The starting design was a 63-residue minibinder with three helices, set against dihydroneopterin aldolase from Staphylococcus aureus, an enzyme of folate synthesis.

Target sequence: MQDTIFLKGMRFYGYHGALSAENEIGQIFKVDVTLKVDLSEAGRTDNVIDTVHYGEVFEEVKSIMEGKAVNLLEHLAERIANRINSQYNRVMETKVRITKENPPIPGHYDGVGIEIVRENK

Starting design: GEYEELHEANRELIELLLENPDKAEEIIESVKEAMKARGGITHDPKILREIFREVIAIVRAQQ

Predicted structure:
Amino acid sequence: MQDTIFLKGMRFYGYHGALSAENEIGQIFKVDVTLKVDLSEAGRTDNVIDTVHYGEVFEEVKSIMEGKAVNLLEHLAERIANRINSQYNRVMETKVRITKENPPIPGHYDGVGIEIVRENK
Amino acid sequence: GEYEELHEANRELIELLLENPDKAEEIIESVKEAMKARGGITHDPKILREIFREVIAIVRAQQ
């Protein structure tokens, strides 16, 4: 099954990072979430209870991204994937990509980030 | 939108930080003071854009 729900380009201002400038000034984090969910039932029934509500998923992501500052993007992504997988039985797999668009680091790039994939077991 | 305007201000501030390493602590302190004046640490893009534009203006006036 290849059906997905996606939330693309969610942006949050946060203070995560291992560098003091990141913790004190903060920066924009872009988050992309893709959920593997069988959509055939909701497609047949036209009933919101038969799918995963992406507005609720957004609020879960926001709660983590605007919560307590952490050091690693990997930790943020892990928390997001675990939260979604534990709260939504219909989600078979959560993919999370987190990007720092303007990190206070010398370099010639449009951003740096990580992406994880976590099956819901 | 709000995040694009914040992105532009944040990018300019980061460039000033990287171009002026000797002033980096002063710039960071200015951001902290501007945040404090507006109720402390915030996630609001409108407030953050105002803070960054204020600090950018202060730094540029000293050049």

All structures were computed, and each outcome reflects how a structure prediction model rated the variant's interface, with nothing measured.

Binder helix 1 ran from the target's strand residues R11, Y13 and I28 to the target loop carrying N102 and P104. Helix 2 lay against the target's helical A21, E24 and I25. The following binder loop met target Y15 and E66, while helix 3 rested on target Y13 and I25.

## Candidate 1: L18N

L18N came out behind the starting design in the prediction. The leucine, in helix 1, had rested against target P104, whereas asparagine found no lasting partner. Binder Y3 and H7 also each lost a hydrogen bond. A small polar amide is probably a poor match for the nonpolar proline ring.

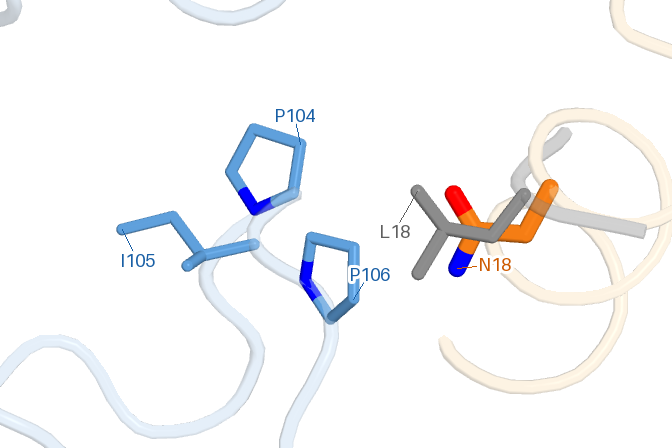
L18N beside target P104, I105 and P106, with the old side chain in gray, the new one in orange and target residues in blue. In every panel, a dashed line is a polar contact in that particular model; the text goes by what most predictions agree on, which may be fewer bonds.

## Candidate 2: L48N

L48N was predicted to be harmless, though no improvement, so the starting design stayed. Asparagine at this helix 3 position touched target Y13 as leucine had, and contact with target I25 passed from binder V31 to M35. Nearby binder F52 also covered target Y13 and may have cushioned the change.

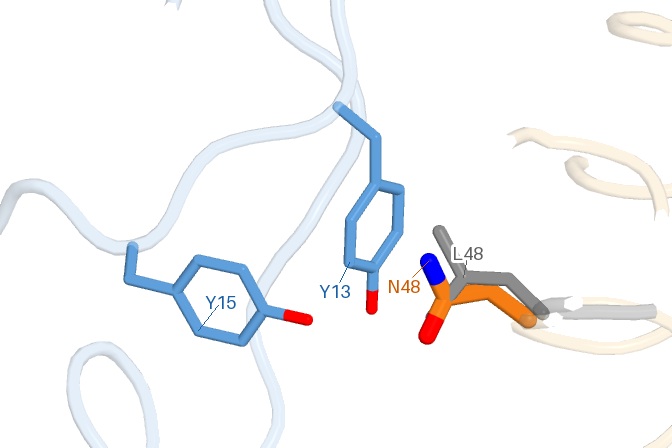
L48N with target Y13 and Y15.

## Candidate 3: T42V

By the score, T42V was slightly inferior to the start. This loop residue hydrogen-bonded to target Y15 through its backbone, so valine kept the bond. However, binder H43 and Y3 lost their bonds to the backbones of target E66 and R11, respectively. The threonine hydroxyl may have helped shape the loop.

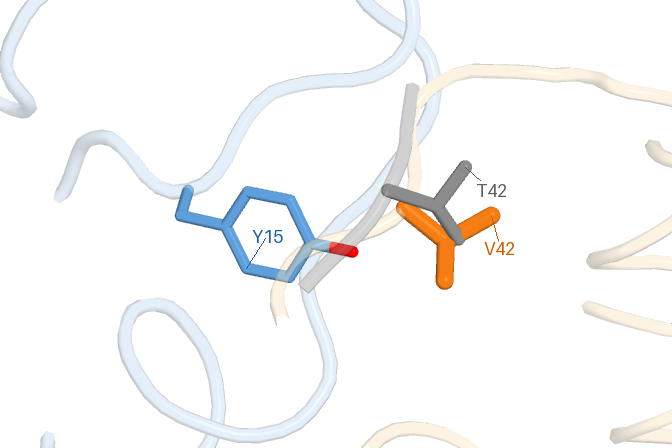
T42V next to target Y15.

## Candidate 4: F52A

F52A came out ahead in the prediction and became the best design so far. Phenylalanine had reached from helix 3 to target Y13 and I25, while alanine made no consistent contact. Binder Y3 lost its hydrogen bond to target R11, and binder H7 lost contacts with target N102. These losses do not explain the gain, though removing a bulky ring may have let the binder settle more comfortably.

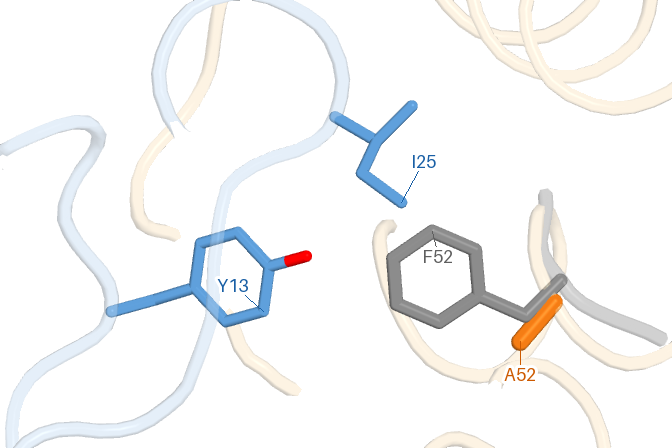
F52A with target Y13 and I25.

## Candidate 5: R11K

Added to F52A, R11K was predicted to be slightly helpful and was carried forward. Both arginine and lysine only grazed target N102 from helix 1, and both are positively charged. The contacts offered no clear reason for the small advantage.

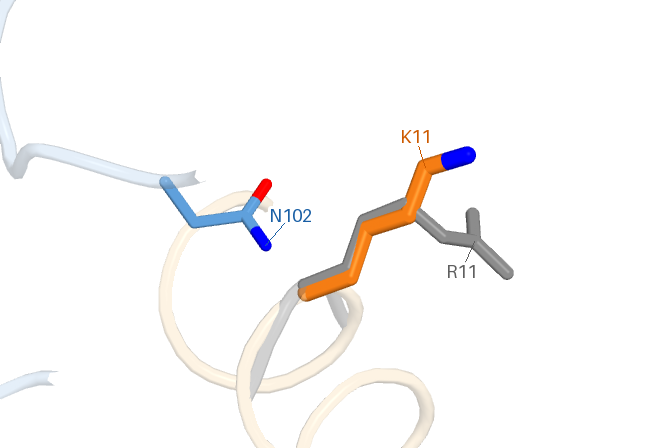
The binder's R11K near target N102.

## Candidate 6: Y3W+N10H

Y3W+N10H was superior by the score, and both helix 1 substitutions joined the best design so far. Tryptophan kept tyrosine's contacts with target R11, F12 and I28 and added Y13. Asparagine had only skimmed target Y13, Q27 and I28. Histidine sat against target Y13, Q27 and N102 and hydrogen-bonded to N102 and the G26 backbone.

The larger rings plausibly filled the interface better, with histidine also satisfying polar groups. This comparison alone could not divide the credit.

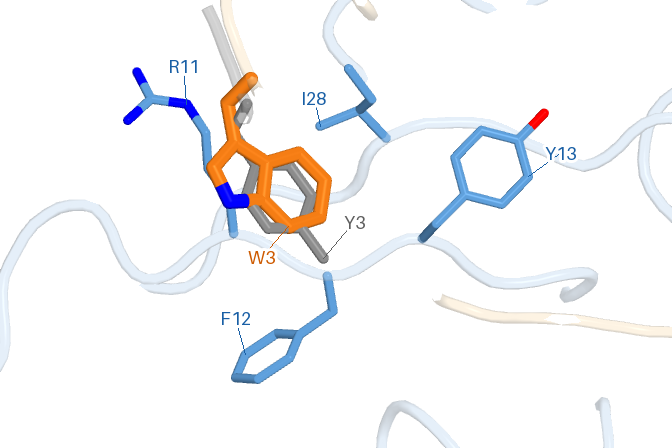
Y3W among target R11, F12, Y13 and I28.

## Candidate 7: W3Q+V31Y

W3Q+V31Y fell far behind the best design so far in the prediction. Tryptophan had covered the target's strands, and valine in helix 2 had touched target I25. The variant could not be placed reliably, leaving its contacts unknown. Loss of the aromatic surface, crowding by tyrosine, or both could have been responsible.

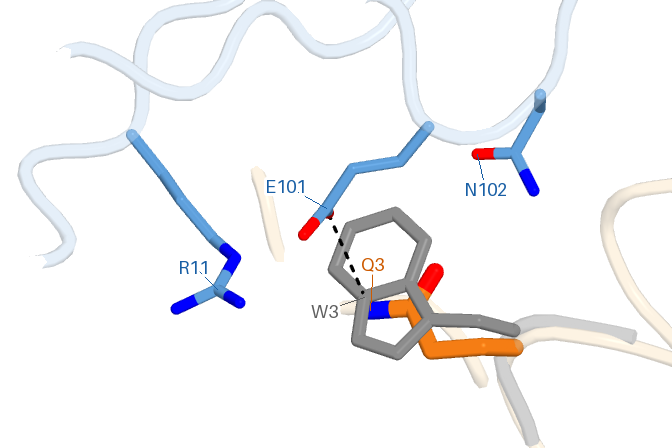
W3Q with target R11, E101 and N102, the old binder overlaid on the new pose.

## Candidate 8: I28N+I41M

The pair I28N+I41M was predicted to be harmful. Binder I28 had nestled against target A21, E24 and I25, but asparagine merely brushed those residues and S20. Methionine preserved the binder loop's contact with target Y15. Elsewhere, binder L18 gained target I105, and binder K11 left target N102. Weaker nonpolar packing by helix 2 is a plausible cause, although neither substitution was tested alone.

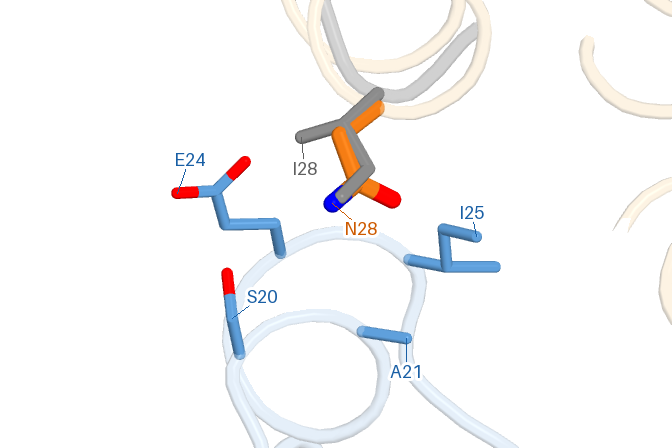
The binder's I28N facing target S20, A21, E24 and I25.

## Candidate 9: K11S+L17Y

K11S+L17Y came out about level with the best design so far and was not kept. Serine replaced lysine's packing against target N102 with a hydrogen bond. Further along helix 1, tyrosine leaned on target A21 and P104, which leucine had scarcely reached. Binder I28 meanwhile lost target A21, and binder H10 stopped packing against target N102, so gains and losses may have cancelled.

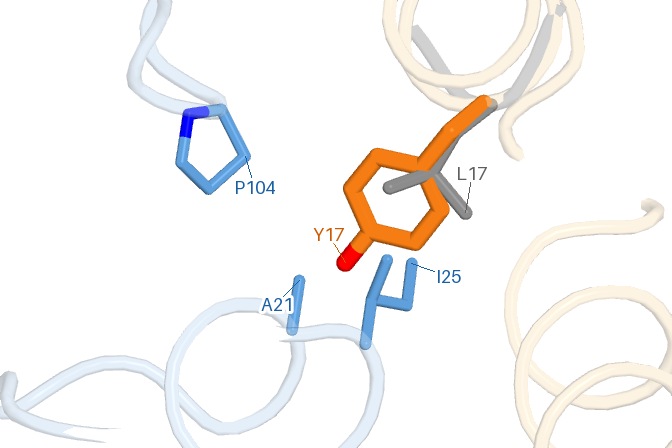
L17Y with target A21, I25 and P104.

## Candidate 10: L48N

Made this time in the best design so far, L48N was far inferior by the score. Asparagine did not maintain leucine's contact with target Y13. Despite some new contacts elsewhere, binder L6 came away from target Y13 and I28, and binder W3 from target R11.

The same substitution had been tolerated in candidate 2. With F52 gone, L48 may have become the main support for helix 3 on target Y13, although the two backgrounds also differed in helix 1.

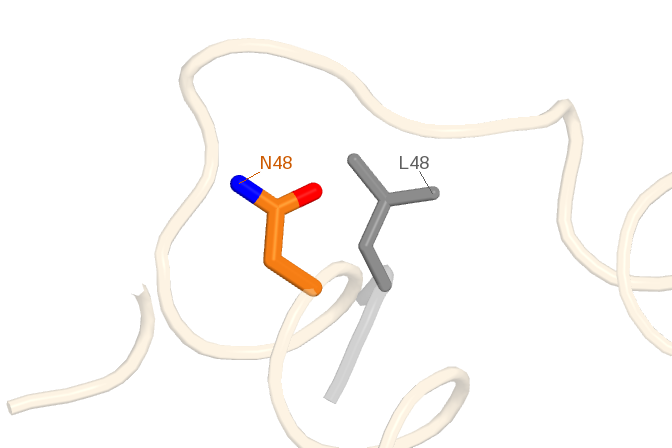
L48N with the old binder overlaid on the new pose and no target residue near enough to draw.

## Candidate 11: H10Q+H43R

H10Q+H43R was predicted to be harmless but brought no advantage, and was left out. Glutamine retained the hydrogen bond to the target G26 backbone and contact with target N102, while bonding to target Y13 instead of N102. Arginine preserved the loop's bonds to the target Y13 and E66 backbones, and its packing shifted from target Y15 to Y13. Both replacements can donate hydrogen bonds, which may explain the tolerance.

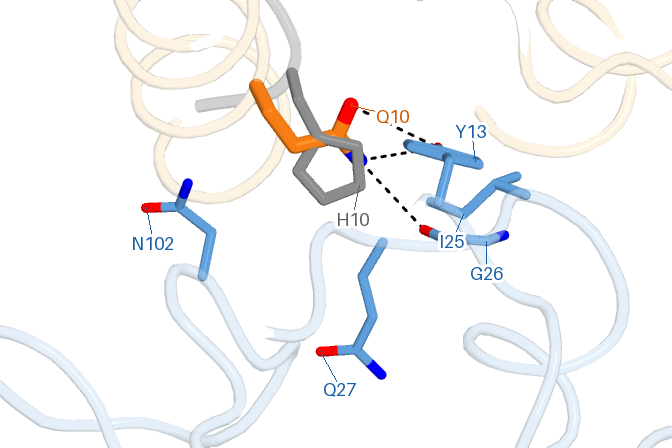
H10Q among target Y13, I25, G26, Q27 and N102.

## Candidate 12: L18I+L48F

By the score, L18I+L48F was roughly equal to the best design so far, which stayed in place. Isoleucine kept target P104 and P106 and added I105. Phenylalanine kept target Y13 and added I25, while binder I28 lost target A21. Both sites remained hydrophobic, and leucine apparently already supplied enough packing.

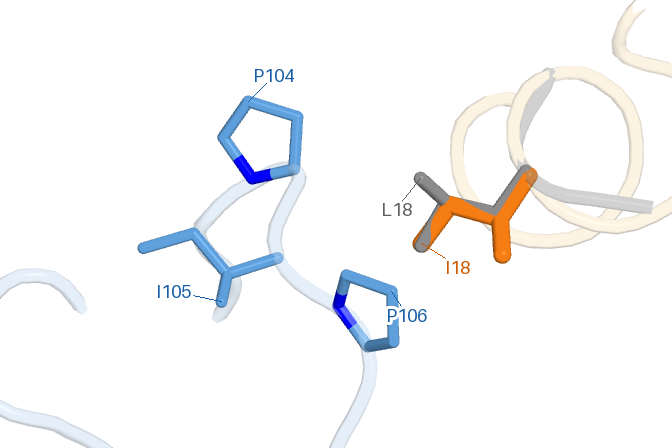
L18I beside target P104, I105 and P106.

## Candidate 13: L6H

L6H was predicted to be very harmful. Like leucine, histidine lay against target Y13 and I28 from helix 1. Binder H10 lost its packing against target N102, while binder H7 and L18 gained contacts. These shifts hardly account for so large a drop, which may reflect the cost of burying a polar ring against a largely nonpolar patch.

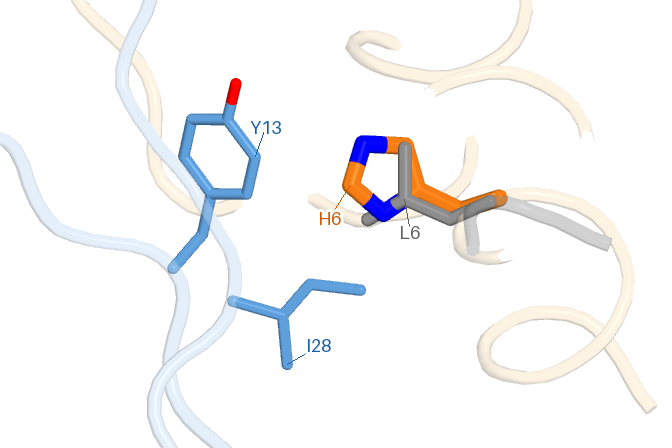
L6H with target Y13 and I28.

## Candidate 14: W3Y

The reversion W3Y came out slightly behind in the prediction. Tyrosine still touched target R11, F12 and I28 but no longer reached Y13, and binder I14 picked up target N102. Tryptophan's broader ring thus seemed a modest benefit, suggesting that N10H also contributed in candidate 6.

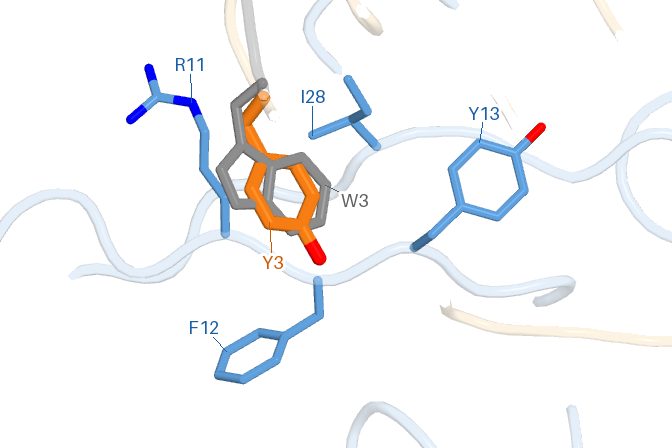
W3Y among target R11, F12, Y13 and I28.

## The resulting design

The best design overall was candidate 6, carrying Y3W+N10H+R11K+F52A. It came out far ahead of the start in the prediction, with a confidently modelled interface.

Final design: GEWEELHEAHKELIELLLENPDKAEEIIESVKEAMKARGGITHDPKILREIAREVIAIVRAQQ

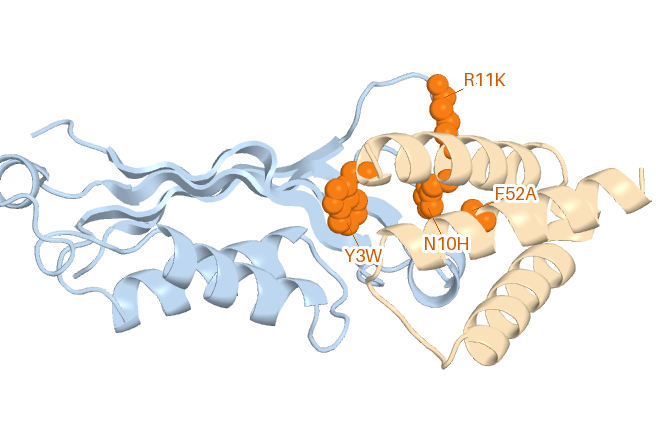
The whole final complex, with the target in pale blue, the binder in pale orange and side chains that differ from the start as orange spheres.

Against this target, the predictions favored hydrophobic cover around target Y13 and I28. That meant leucine at binder position 6, an aromatic ring at 3, with tryptophan slightly preferred, and leucine or possibly phenylalanine at 48. They also favored an aliphatic residue at binder position 18 against target P104 and, on less direct evidence, isoleucine at 28 and valine at 31 against target I25.

Polar side chains were favored where they could reach the target backbone: histidine at binder positions 10 and 43, with glutamine and arginine, respectively, tolerated together. Threonine at 42 had a slight edge over valine, as did lysine at 11 over arginine. The predictions argued against phenylalanine in place of alanine at 52, histidine at 6 and asparagine at 18, and against asparagine at 48 in the design that lacked F52.